The target is ferrous iron transport protein A from Alphaproteobacteria, or possibly one domain of it: MQTSCISVKQLFELVNIEIRMNITQLSKGDIARITDVTGTDAVVCAKLREIGFAEGDEVEIMHYGPLGRKPICVRLNHTLIALRPIEAQNIEVELLGGL

The starting binder is an antibody Fv: VH: QVQLVQSGAEVKKPGSSVKVSCKASGGTLDDYIIGWVRQAPGQGLEWVGSVDADDGERNYARKFQGRVTITADKSSNIAYMELTSLRFEDTAVYYCARFPDGLFEFPDGGEFVNDFVWGQGTTVTVSS VL: QSALTQPPSASGSPGQSVTISCTGTYNDDDRLDNVSWYQQHAGKVPKLMIFEVNIRPSGVPDRFSGSKSGNTASLTVSGLQAEDEADYYCSSGHGGTPVLVFGGGTKLTVL

Predicted structure:
């Protein structure tokens, strides 16, 4: 009997891949909650936290600029902030359903 | 008030090159993409390409790939477009334009005010 | 040879509304995405009037509005005024890249 052995760790990673999102993966009108501000560029992440991006806060995707999908204009606590995609990818979120 | 001031008109022979400058005055190129658009006499607008002033990333329209080089020099606040192997059909007015690309914070209900600025245009004439 | 199709001309009388269309093709390269509209008066530089289909930059009158349905975008100029006489160009971007494609332009005449 050769059964497929998927470890709990491997299953957890598959589920987590489907759950993990960042701002660049959202659509206009989506509302999401920030779960982490993290990435490889510590200077960018520090700037994002200084502006006010923090775990637990909500963001809404408002619109983009005229050149492709950048900048990404988001609403954060009654402030509109424009982000480059390379900045936005550092902001992990969970989708809240657009109400 | 931000202005983009372009270099003067050029008359060039076929096969030569032209380099047009675009200097920001009263503002900066930092945190912007600098785009280039041309317009042949009596014709419509045509996208040439762009450069991200912060990281130097360049994107060219397919028609110009291999003949155009677009750069930005943040220290002098000048962007450049160089077009090589000129042909008669390259005769046009060449505009630079500044498009937002950085972290901007503005009040709720605000917009990209004063962030969409065009240069006055540079006429390039290719004549033998 | 523009990738986006616009009528070559449009006209209206003062106070009327005029709608200018912009149609992409069903090819992936020419499909409408992030639509913008530019106004150009004769002898002047272009001015961005609408971006992201329907967003007006600050300083653009609210009588200019944009919309999109399927592969057709529209610019509507309501309450037409003499100063609206100009050439109008639509543009579309490719998602994620700063490359634009322009329409052939529409000459708007105010009668």
């Amino acid at each position: 009997m050769q059964t497929s052995c998927i470890s709990v760790k491997q299953l957890f990673e598959l589920v987590n891949i489907e759950i993990r999102m960042n701002i660049t993966q959202l659509s206009k009108g989506d509302i999401a909650r920030i779960t982490d501000v993290t990435g490889t560029d510590a200077v960018v992440c520090a700037k994002l936290r200084e502006i006010g991006f923090a775990e637990g806060d909500e963001v809404e995707i408002m619109h983009y600029g005229p050149l492709g999908r950048k900048p990404i204009c988001v609403r954060l606590n009654h402030t509109l902030i424009a982000l480059r995609p390379i900045e936005a990818q550092n902001i992990e979120v969970e989708l809240l359903g657009g109400l | 008030q931000v202005q983009l001031v372009q270099s003067g008109a050029e008359v060039k022979k076929p096969g030569s090159s032209v380099k047009v400058s675009c200097k920001a005055s009263g503002g900066t190129l930092d945190d912007y993409i600098i785009g280039w658009v041309r317009q042949a006499p009596g014709q419509g607008l045509e996208w040439v390409g762009s450069v991200d002033a912060d990281d130097g990333e360049r994107n060219y329209a397919r028609k110009f790939q291999g003949r155009v080089t677009i750069t930005a020099d943040k220290s002098s606040n000048i962007a450049y477009m160089e077009l090589t192997s000129l042909r008669f059909e390259d005769t046009a007015v060449y505009y630079c334009a500044r498009f937002p690309d950085g972290l901007f914070e503005f009040p709720d209900g605000g917009e990209f005010v004063n962030d969409f600025v065009w240069g006055q245009g540079t006429t390039v004439t290719v004549s033998s | 040879q523009s990738a986006l199709t616009q009528p070559p001309s449009a006209s209206g009388s003062p106070g009327q509304s005029v709608t200018i269309s912009c149609t992409g093709t069903y090819n992936d390269d020419d499909r409408l995405d992030n639509v913008s509209w530019y106004q150009q008066h004769a002898g002047k530089v272009p001015k961005l009037m609408i971006f992201e289909v329907n967003i007006r930059p600050s300083g653009v009158p609210d009588r200019f509005s944009g919309s999109k349905s399927g592969n057709t975008a529209s610019l509507t100029v309501s309450g037409l005024q003499a100063e609206d006489e100009a050439d109008y160009y639509c543009s579309s971007g490719h998602g994620g890249t700063p490359v634009l494609v322009f329409g052939g332009g529409t000459k708007l005449t105010v009668l």

Binder residues carry the prefix H: for the heavy chain or L: for the light chain, and target residues carry none. Numbering runs sequentially along each chain and follows no antibody scheme. Every structure here is a computed model, and every change in binding is a prediction rather than a measurement.

The site has two adjoining parts. A target loop running from G65 to P71 presents P66 and L67 to residues from both antibody chains. Beside it lies the strand from T79 to L83, which CDR-H3 follows, making backbone hydrogen bonds to L80 and A82. Helical I51 and E87 border this strand, while K28, K70 and R84 form salt bridges with acidic binder residues. Each mutant is built on, and compared with, the best design so far, called the template.

## Mutant 1: L:P98L

L:P98, in CDR-L3, packs against L67. With leucine in its place, predicted affinity is essentially unchanged, and the template stays. The leucine keeps L67 and reaches K70, but L:F51 loses contact with Y64 and G65 and L:N34 loses its hydrogen bond to G68. Gains and losses may simply cancel.

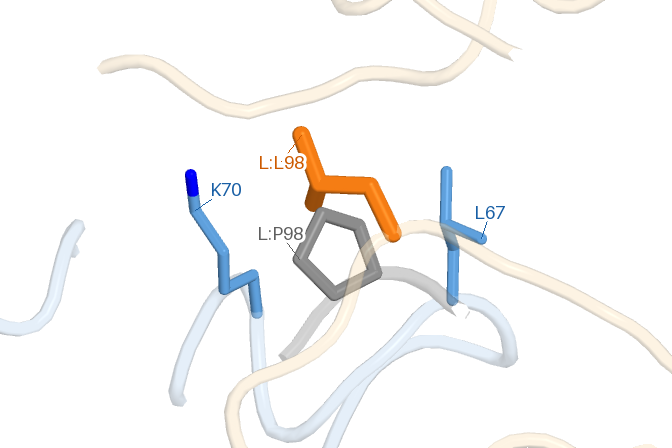
L:P98L beside L67 and K70, with the old side chain in gray, the new one in orange and target residues in blue. Here and below, any dashes link polar atoms that lie close in one sampled model; the text goes by what most predictions agree on, which may be fewer bonds.

## Mutant 2: H:L103A

H:L103, in CDR-H3, rests on I51, L83 and E87. The alanine mutant is expected to bind about as well and is not retained. Alanine only grazes the stretch from A82 to R84, along with E87. The leucine's packing therefore seems to contribute little in this template, although it looks substantial in the model.

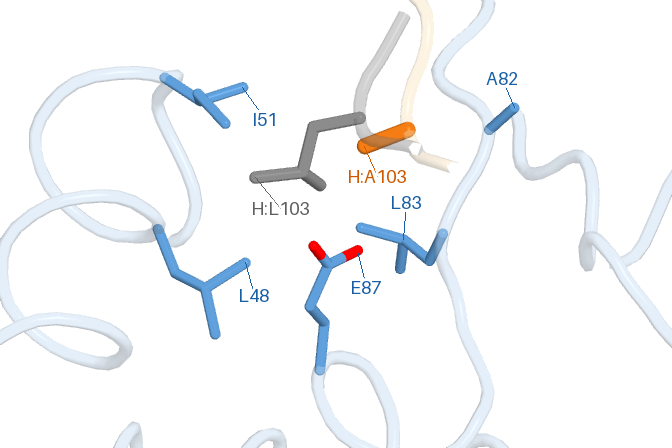
H:L103A with L48, I51, A82, L83 and E87.

## Mutant 3: H:D101T/L:T97I

H:D101, in CDR-H3, forms salt bridges with K70 and R84, and L:T97, in CDR-L3, lightly touches L67 and G68. The pair of substitutions is predicted to improve binding, and this mutant becomes the template. Threonine gives up the salt bridges but packs against both basic side chains and hydrogen-bonds to R84. The isoleucine merely brushes G68. A small neutral residue may suit the long aliphatic stems of lysine and arginine at a lower desolvation cost than aspartate, but neither substitution is tested alone, so neither can take the credit.

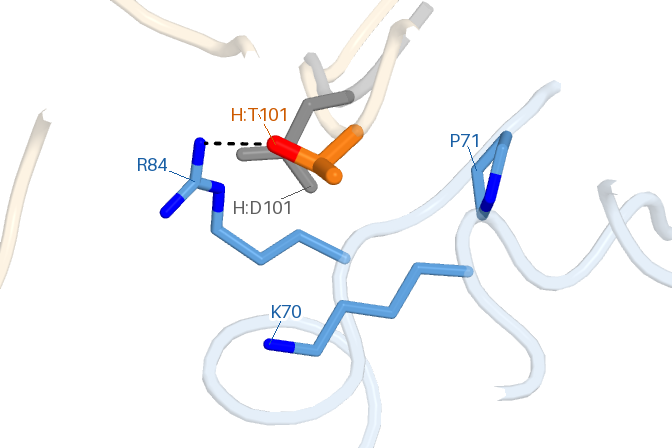
H:D101T with K70, P71 and R84.

## Mutant 4: H:F106Y

H:F106, in CDR-H3, packs on L80 and shares a backbone hydrogen bond with it. Predicted affinity is higher with tyrosine, which is carried forward. The new residue keeps both interactions and extends to A82, while H:F104 loses its packing there. The slightly longer side chain may cover the face of the strand better. Its hydroxyl shows no hydrogen bond to the target that would explain the gain.

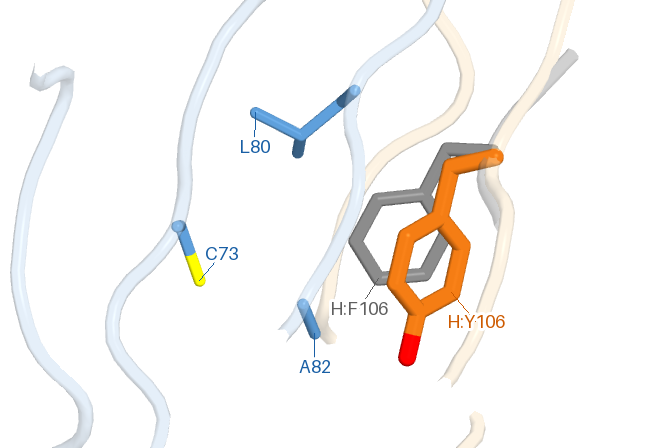
H:F106Y with C73, L80 and A82.

## Mutant 5: H:E105F

In the current template, H:E105 of CDR-H3 lies against I51 and I81. Phenylalanine here is predicted to weaken binding and is dropped. The ring touches the same isoleucines, and H:G109 gains a backbone hydrogen bond to H78, but H:L103 leaves L48. Although the neighbours are hydrophobic, a bulky, rigid ring may not fit among them without shifting the loop.

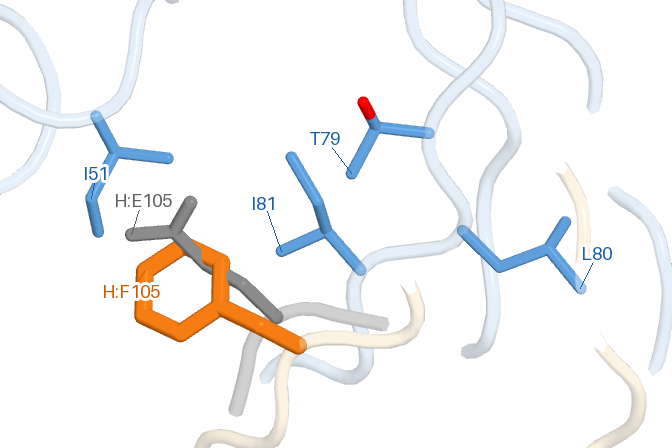
H:E105F with I51, T79, L80 and I81.

## Mutant 6: H:E105G/L:N54Y

This mutant removes the H:E105 side chain from I51 and I81 and enlarges L:N54, a CDR-L2 residue in marginal contact with K28. It is expected to be a weaker binder, so the template is kept. Neither new residue holds a steady contact with the target, and H:L103 again leaves L48. Lost packing and a more flexible CDR-H3 are plausible causes, though the tyrosine may share the blame.

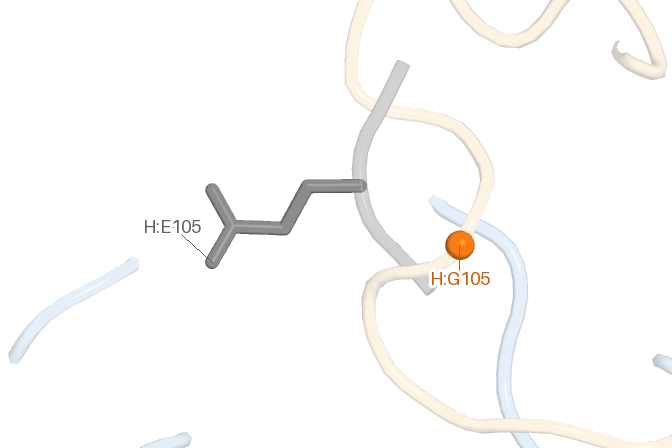
H:E105G, with the old binder laid onto the new pose and no target residue near enough to be drawn.

## Mutant 7: H:P100G

H:P100, in CDR-H3, makes only glancing contact with K70 and P71. Glycine is predicted to impair binding and is not adopted. It touches the same residues just as lightly, and contacts are even gained elsewhere, including a salt bridge from H:D108 to R75. The contacts do not explain the result. Proline restricts the backbone, so it may help hold the long loop in its binding shape.

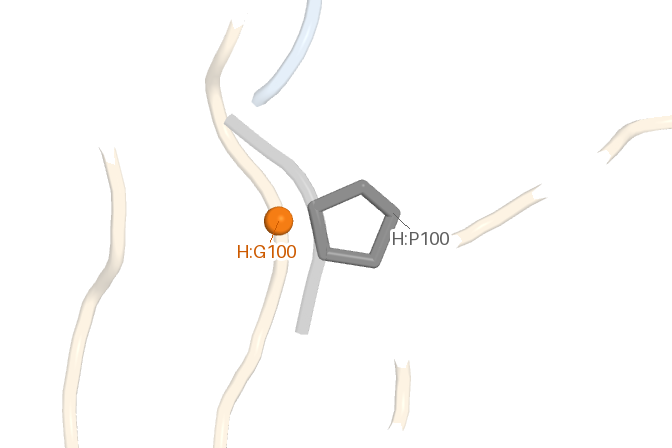
H:P100G, with no target residue close enough to be drawn.

## Mutant 8: H:D31E

H:D31, in CDR-H1, by now only skims R84. Lengthening it to glutamate leaves predicted affinity about level, and the template stands. The contact with R84 remains marginal, so the extra methylene evidently does not produce a steady salt bridge.

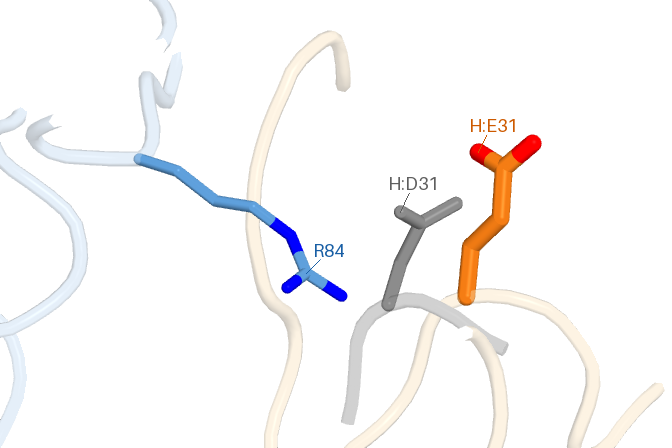
H:D31E beside R84.

## Mutant 9: H:E105I

The glutamate lying on I51 and I81 is now replaced by isoleucine. The mutant is comparable by the score and is set aside. Isoleucine packs on I51 but not I81, and H:L103 loses L48. That loss also occurs in the phenylalanine and glycine mutants, so it cannot by itself account for their outcomes. The position appears to accept a medium-sized side chain, charged or not.

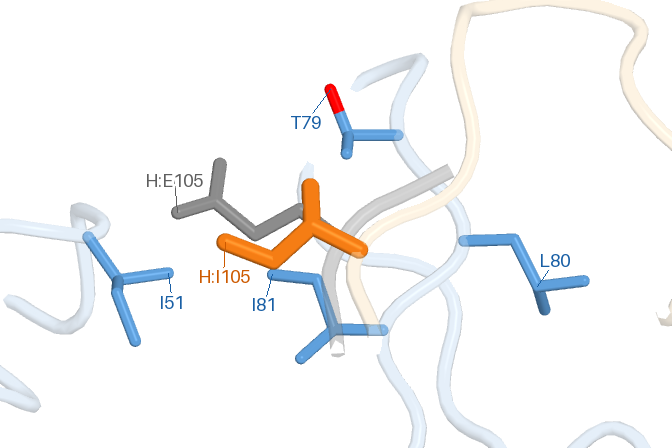
H:E105I with I51, T79, L80 and I81.

## Mutant 10: L:P98S

The CDR-L3 proline that packs on L67 becomes a small polar residue. No clear change in binding is predicted, and the proline stays. Serine still contacts L67. Since leucine is also tolerated, this position seems indifferent to modest changes of size and polarity.

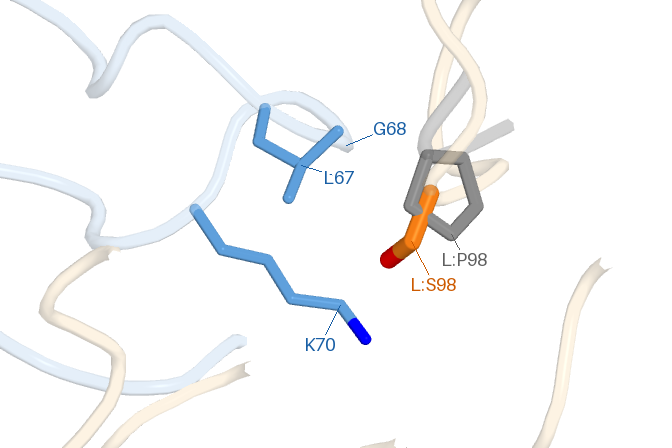
L:P98S with L67, G68 and K70.

## Mutant 11: L:E52R

L:E52, in CDR-L2, packs on H63 and Y64 and hydrogen-bonds to the Y64 backbone. Reversing its charge has no appreciable effect on predicted affinity, and the template is unchanged. Arginine packs on H63 and hydrogen-bonds to it. Elsewhere H:E57 gains a salt bridge with K70, while H:F99 loses P66 and H:F112 loses P71. The interface apparently trades one set of contacts for another of similar value.

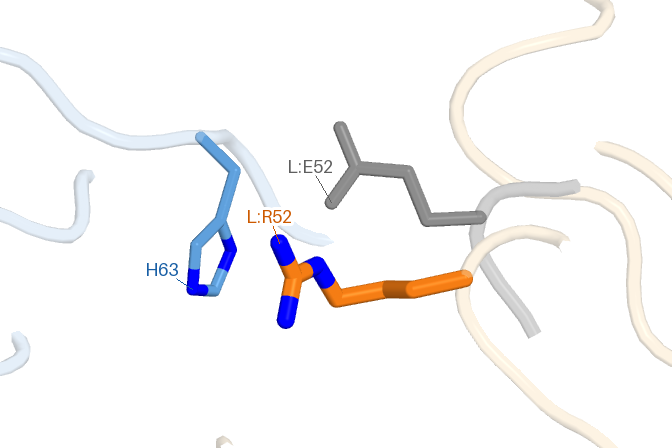
L:E52R beside H63, with the old binder laid onto the new pose.

## Mutant 12: H:G102H/H:G109R

Both glycines belong to CDR-H3. H:G102 sits loosely against P71, A82 to R84 and E87, whereas H:G109 has no steady target contact. The double mutant is inferior by the score and is discarded. Histidine only brushes P71 and A82, and arginine finds no partner. H:F104 loses its backbone hydrogen bond to A82, and the neighbouring residues lose L48 and I51. The histidine may push the loop off the strand, but its effect cannot be separated from that of the arginine.

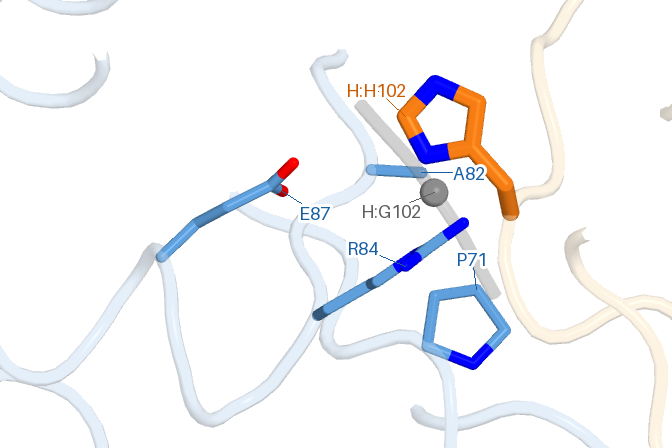
H:G102H with P71, A82, R84 and E87.

## Mutant 13: H:F99L

H:F99, at the base of CDR-H3, packs on both P66 and L67. Predicted affinity is much lower with leucine, so phenylalanine is kept. Leucine retains L67 but misses P66, and H:F112 loses C73. Aromatic faces pack well against proline rings, and a smaller aliphatic residue probably leaves a gap. Mutant 11 loses the P66 contact without penalty, however, so the ring may also support the binder's own structure.

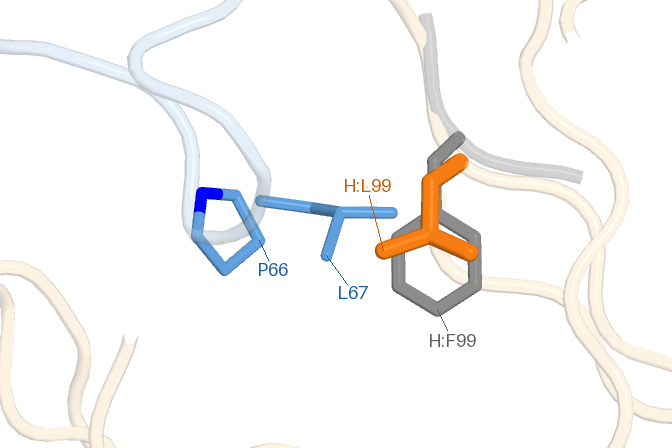
H:F99L with P66 and L67.

## Mutant 14: H:G109I

H:G109, which has no lasting contact with the target, is changed alone this time. The isoleucine mutant is expected to be a far stronger binder and becomes the template. The new side chain packs on H63 and L80, while H:Y106 gives up its packing on L80. H:L103 gains a backbone hydrogen bond to A82, L:N34 gains one to the Y64 backbone, and L:E52 forms a salt bridge with K28. A branched hydrophobic residue probably links the two target strands and steadies the loop. Arginine, in mutant 12, makes no such contact.

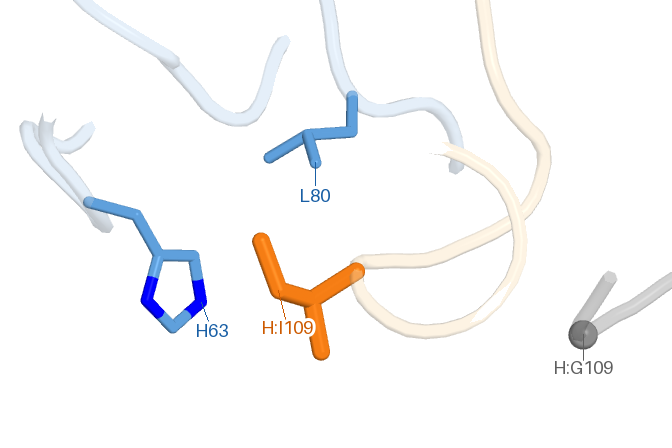
H:G109I with H63 and L80, the old binder laid onto the new pose.

## Mutant 15: H:Y106G/L:V99T

H:Y106 now engages the target through its backbone hydrogen bond to L80, and L:V99, in CDR-L3, is just within reach of L67. Together the substitutions are predicted to weaken binding greatly, and both are rejected. Glycine keeps the hydrogen bond and threonine still grazes L67, but H:T101 loses its hold on R84 and H:L103 leaves L48. Removing the ring may loosen CDR-H3 as a whole, although a contribution from L:V99T cannot be excluded.

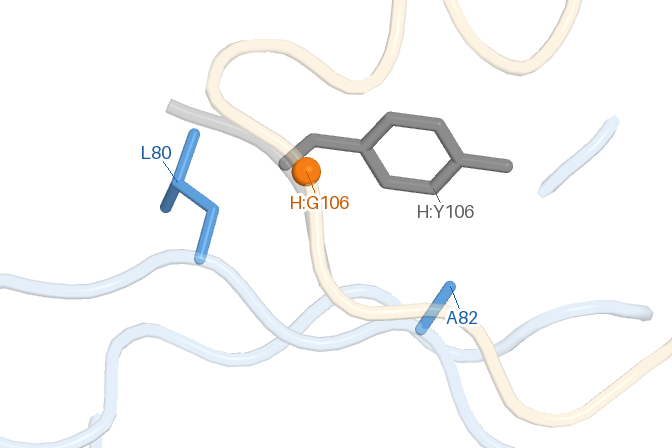
H:Y106G with L80 and A82.

## Mutant 16: L:I97R/L:P98S

In CDR-L3, L:I97 skims G68 and L:P98 packs on L67. The mutant is expected to bind much as the template does and is not taken further. Arginine makes a backbone hydrogen bond with G68, and serine exchanges L67 for a hydrogen bond to K70. Such bonds at an exposed edge may do little more than replace bonds to water.

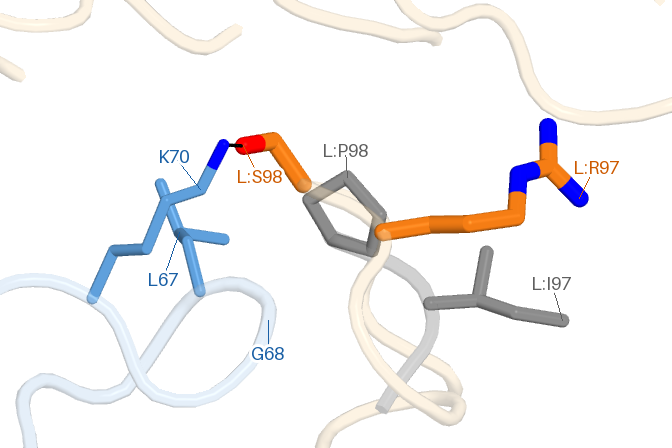
L:I97R/L:P98S with L67, G68 and K70.

## Mutant 17: H:T101A/H:F104L

H:T101 packs on R84 and hydrogen-bonds to it, while H:F104 pairs with A82 through the backbone. Shrinking both leaves predicted binding about the same, and the template is retained. Alanine still packs on R84 and bonds to it through the main chain, leucine preserves the bond to A82, and H:D52 gains a salt bridge with K70. Backbone interactions, which survive a change of side chain, seem to do much of the work here.

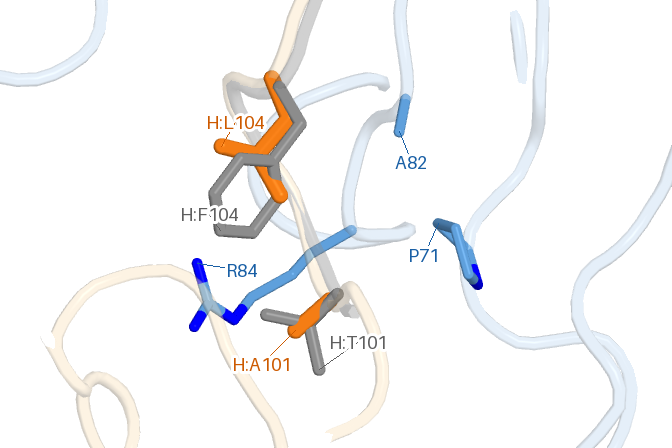
H:T101A/H:F104L with P71, A82 and R84.

## Mutant 18: L:N54S

L:N54, in CDR-L2, has no steady contact with the target in this template. Serine makes no evident difference to predicted affinity and is not kept. It too stays clear of the target, as fits a position outside the interface.

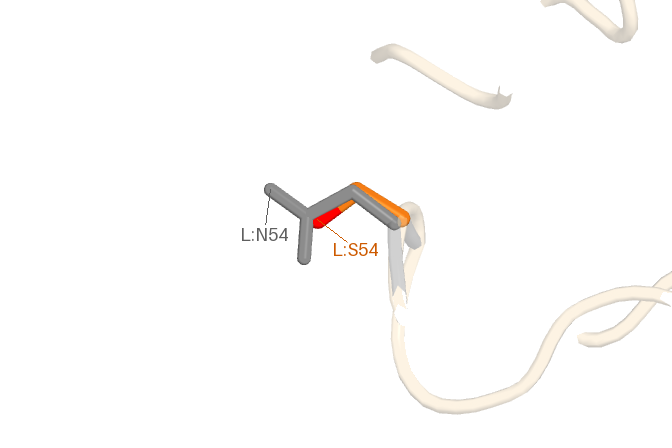
L:N54S, with no target residue near enough to be drawn.

## The resulting design

The best design is mutant 14, which carries H:D101T/H:F106Y/H:G109I/L:T97I. It is expected to be a far stronger binder than the starting Fv, and its interface is modelled with confidence.

Its sequence is: VH: QVQLVQSGAEVKKPGSSVKVSCKASGGTLDDYIIGWVRQAPGQGLEWVGSVDADDGERNYARKFQGRVTITADKSSNIAYMELTSLRFEDTAVYYCARFPTGLFEYPDIGEFVNDFVWGQGTTVTVSS VL: QSALTQPPSASGSPGQSVTISCTGTYNDDDRLDNVSWYQQHAGKVPKLMIFEVNIRPSGVPDRFSGSKSGNTASLTVSGLQAEDEADYYCSSGHGGIPVLVFGGGTKLTVL

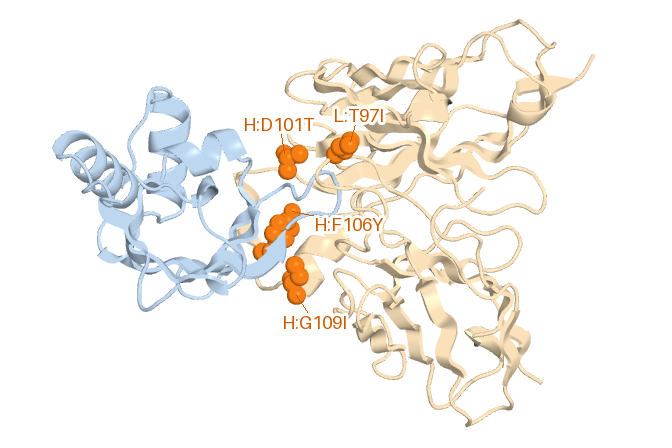
The final complex, with the target in pale blue, the binder in pale orange and side chains that differ from the start as orange spheres.

The predictions favor a binder that encloses P66 and L67 in hydrophobic residues while pairing CDR-H3 with the target strand. H:I33, H:W47, H:F99, H:F116, L:F51 and L:L100 line that enclosure, and at H:99 an aromatic ring is strongly preferred to leucine. Along the strand, the backbone from H:103 to H:106 bonds to A82 and L80. A branched hydrophobic side chain at H:109, reaching H63 and L80, gives the largest predicted gain, and tyrosine is preferred to phenylalanine at H:106. H:105 suits a medium-sized residue against I51, and a small neutral residue suffices at H:101 beside R84.

The predictions disfavor glycine in place of H:P100 and phenylalanine at H:105. Glycine at H:105 or H:106 and a bulky residue at H:102 are also best avoided, though each is seen only alongside another substitution. The changes tried at H:31, L:52 and L:98, including a charge reversal, leave predicted binding about level. On this evidence, the target rewards close hydrophobic packing and a well-supported CDR-H3 more than added polar contacts at the rim.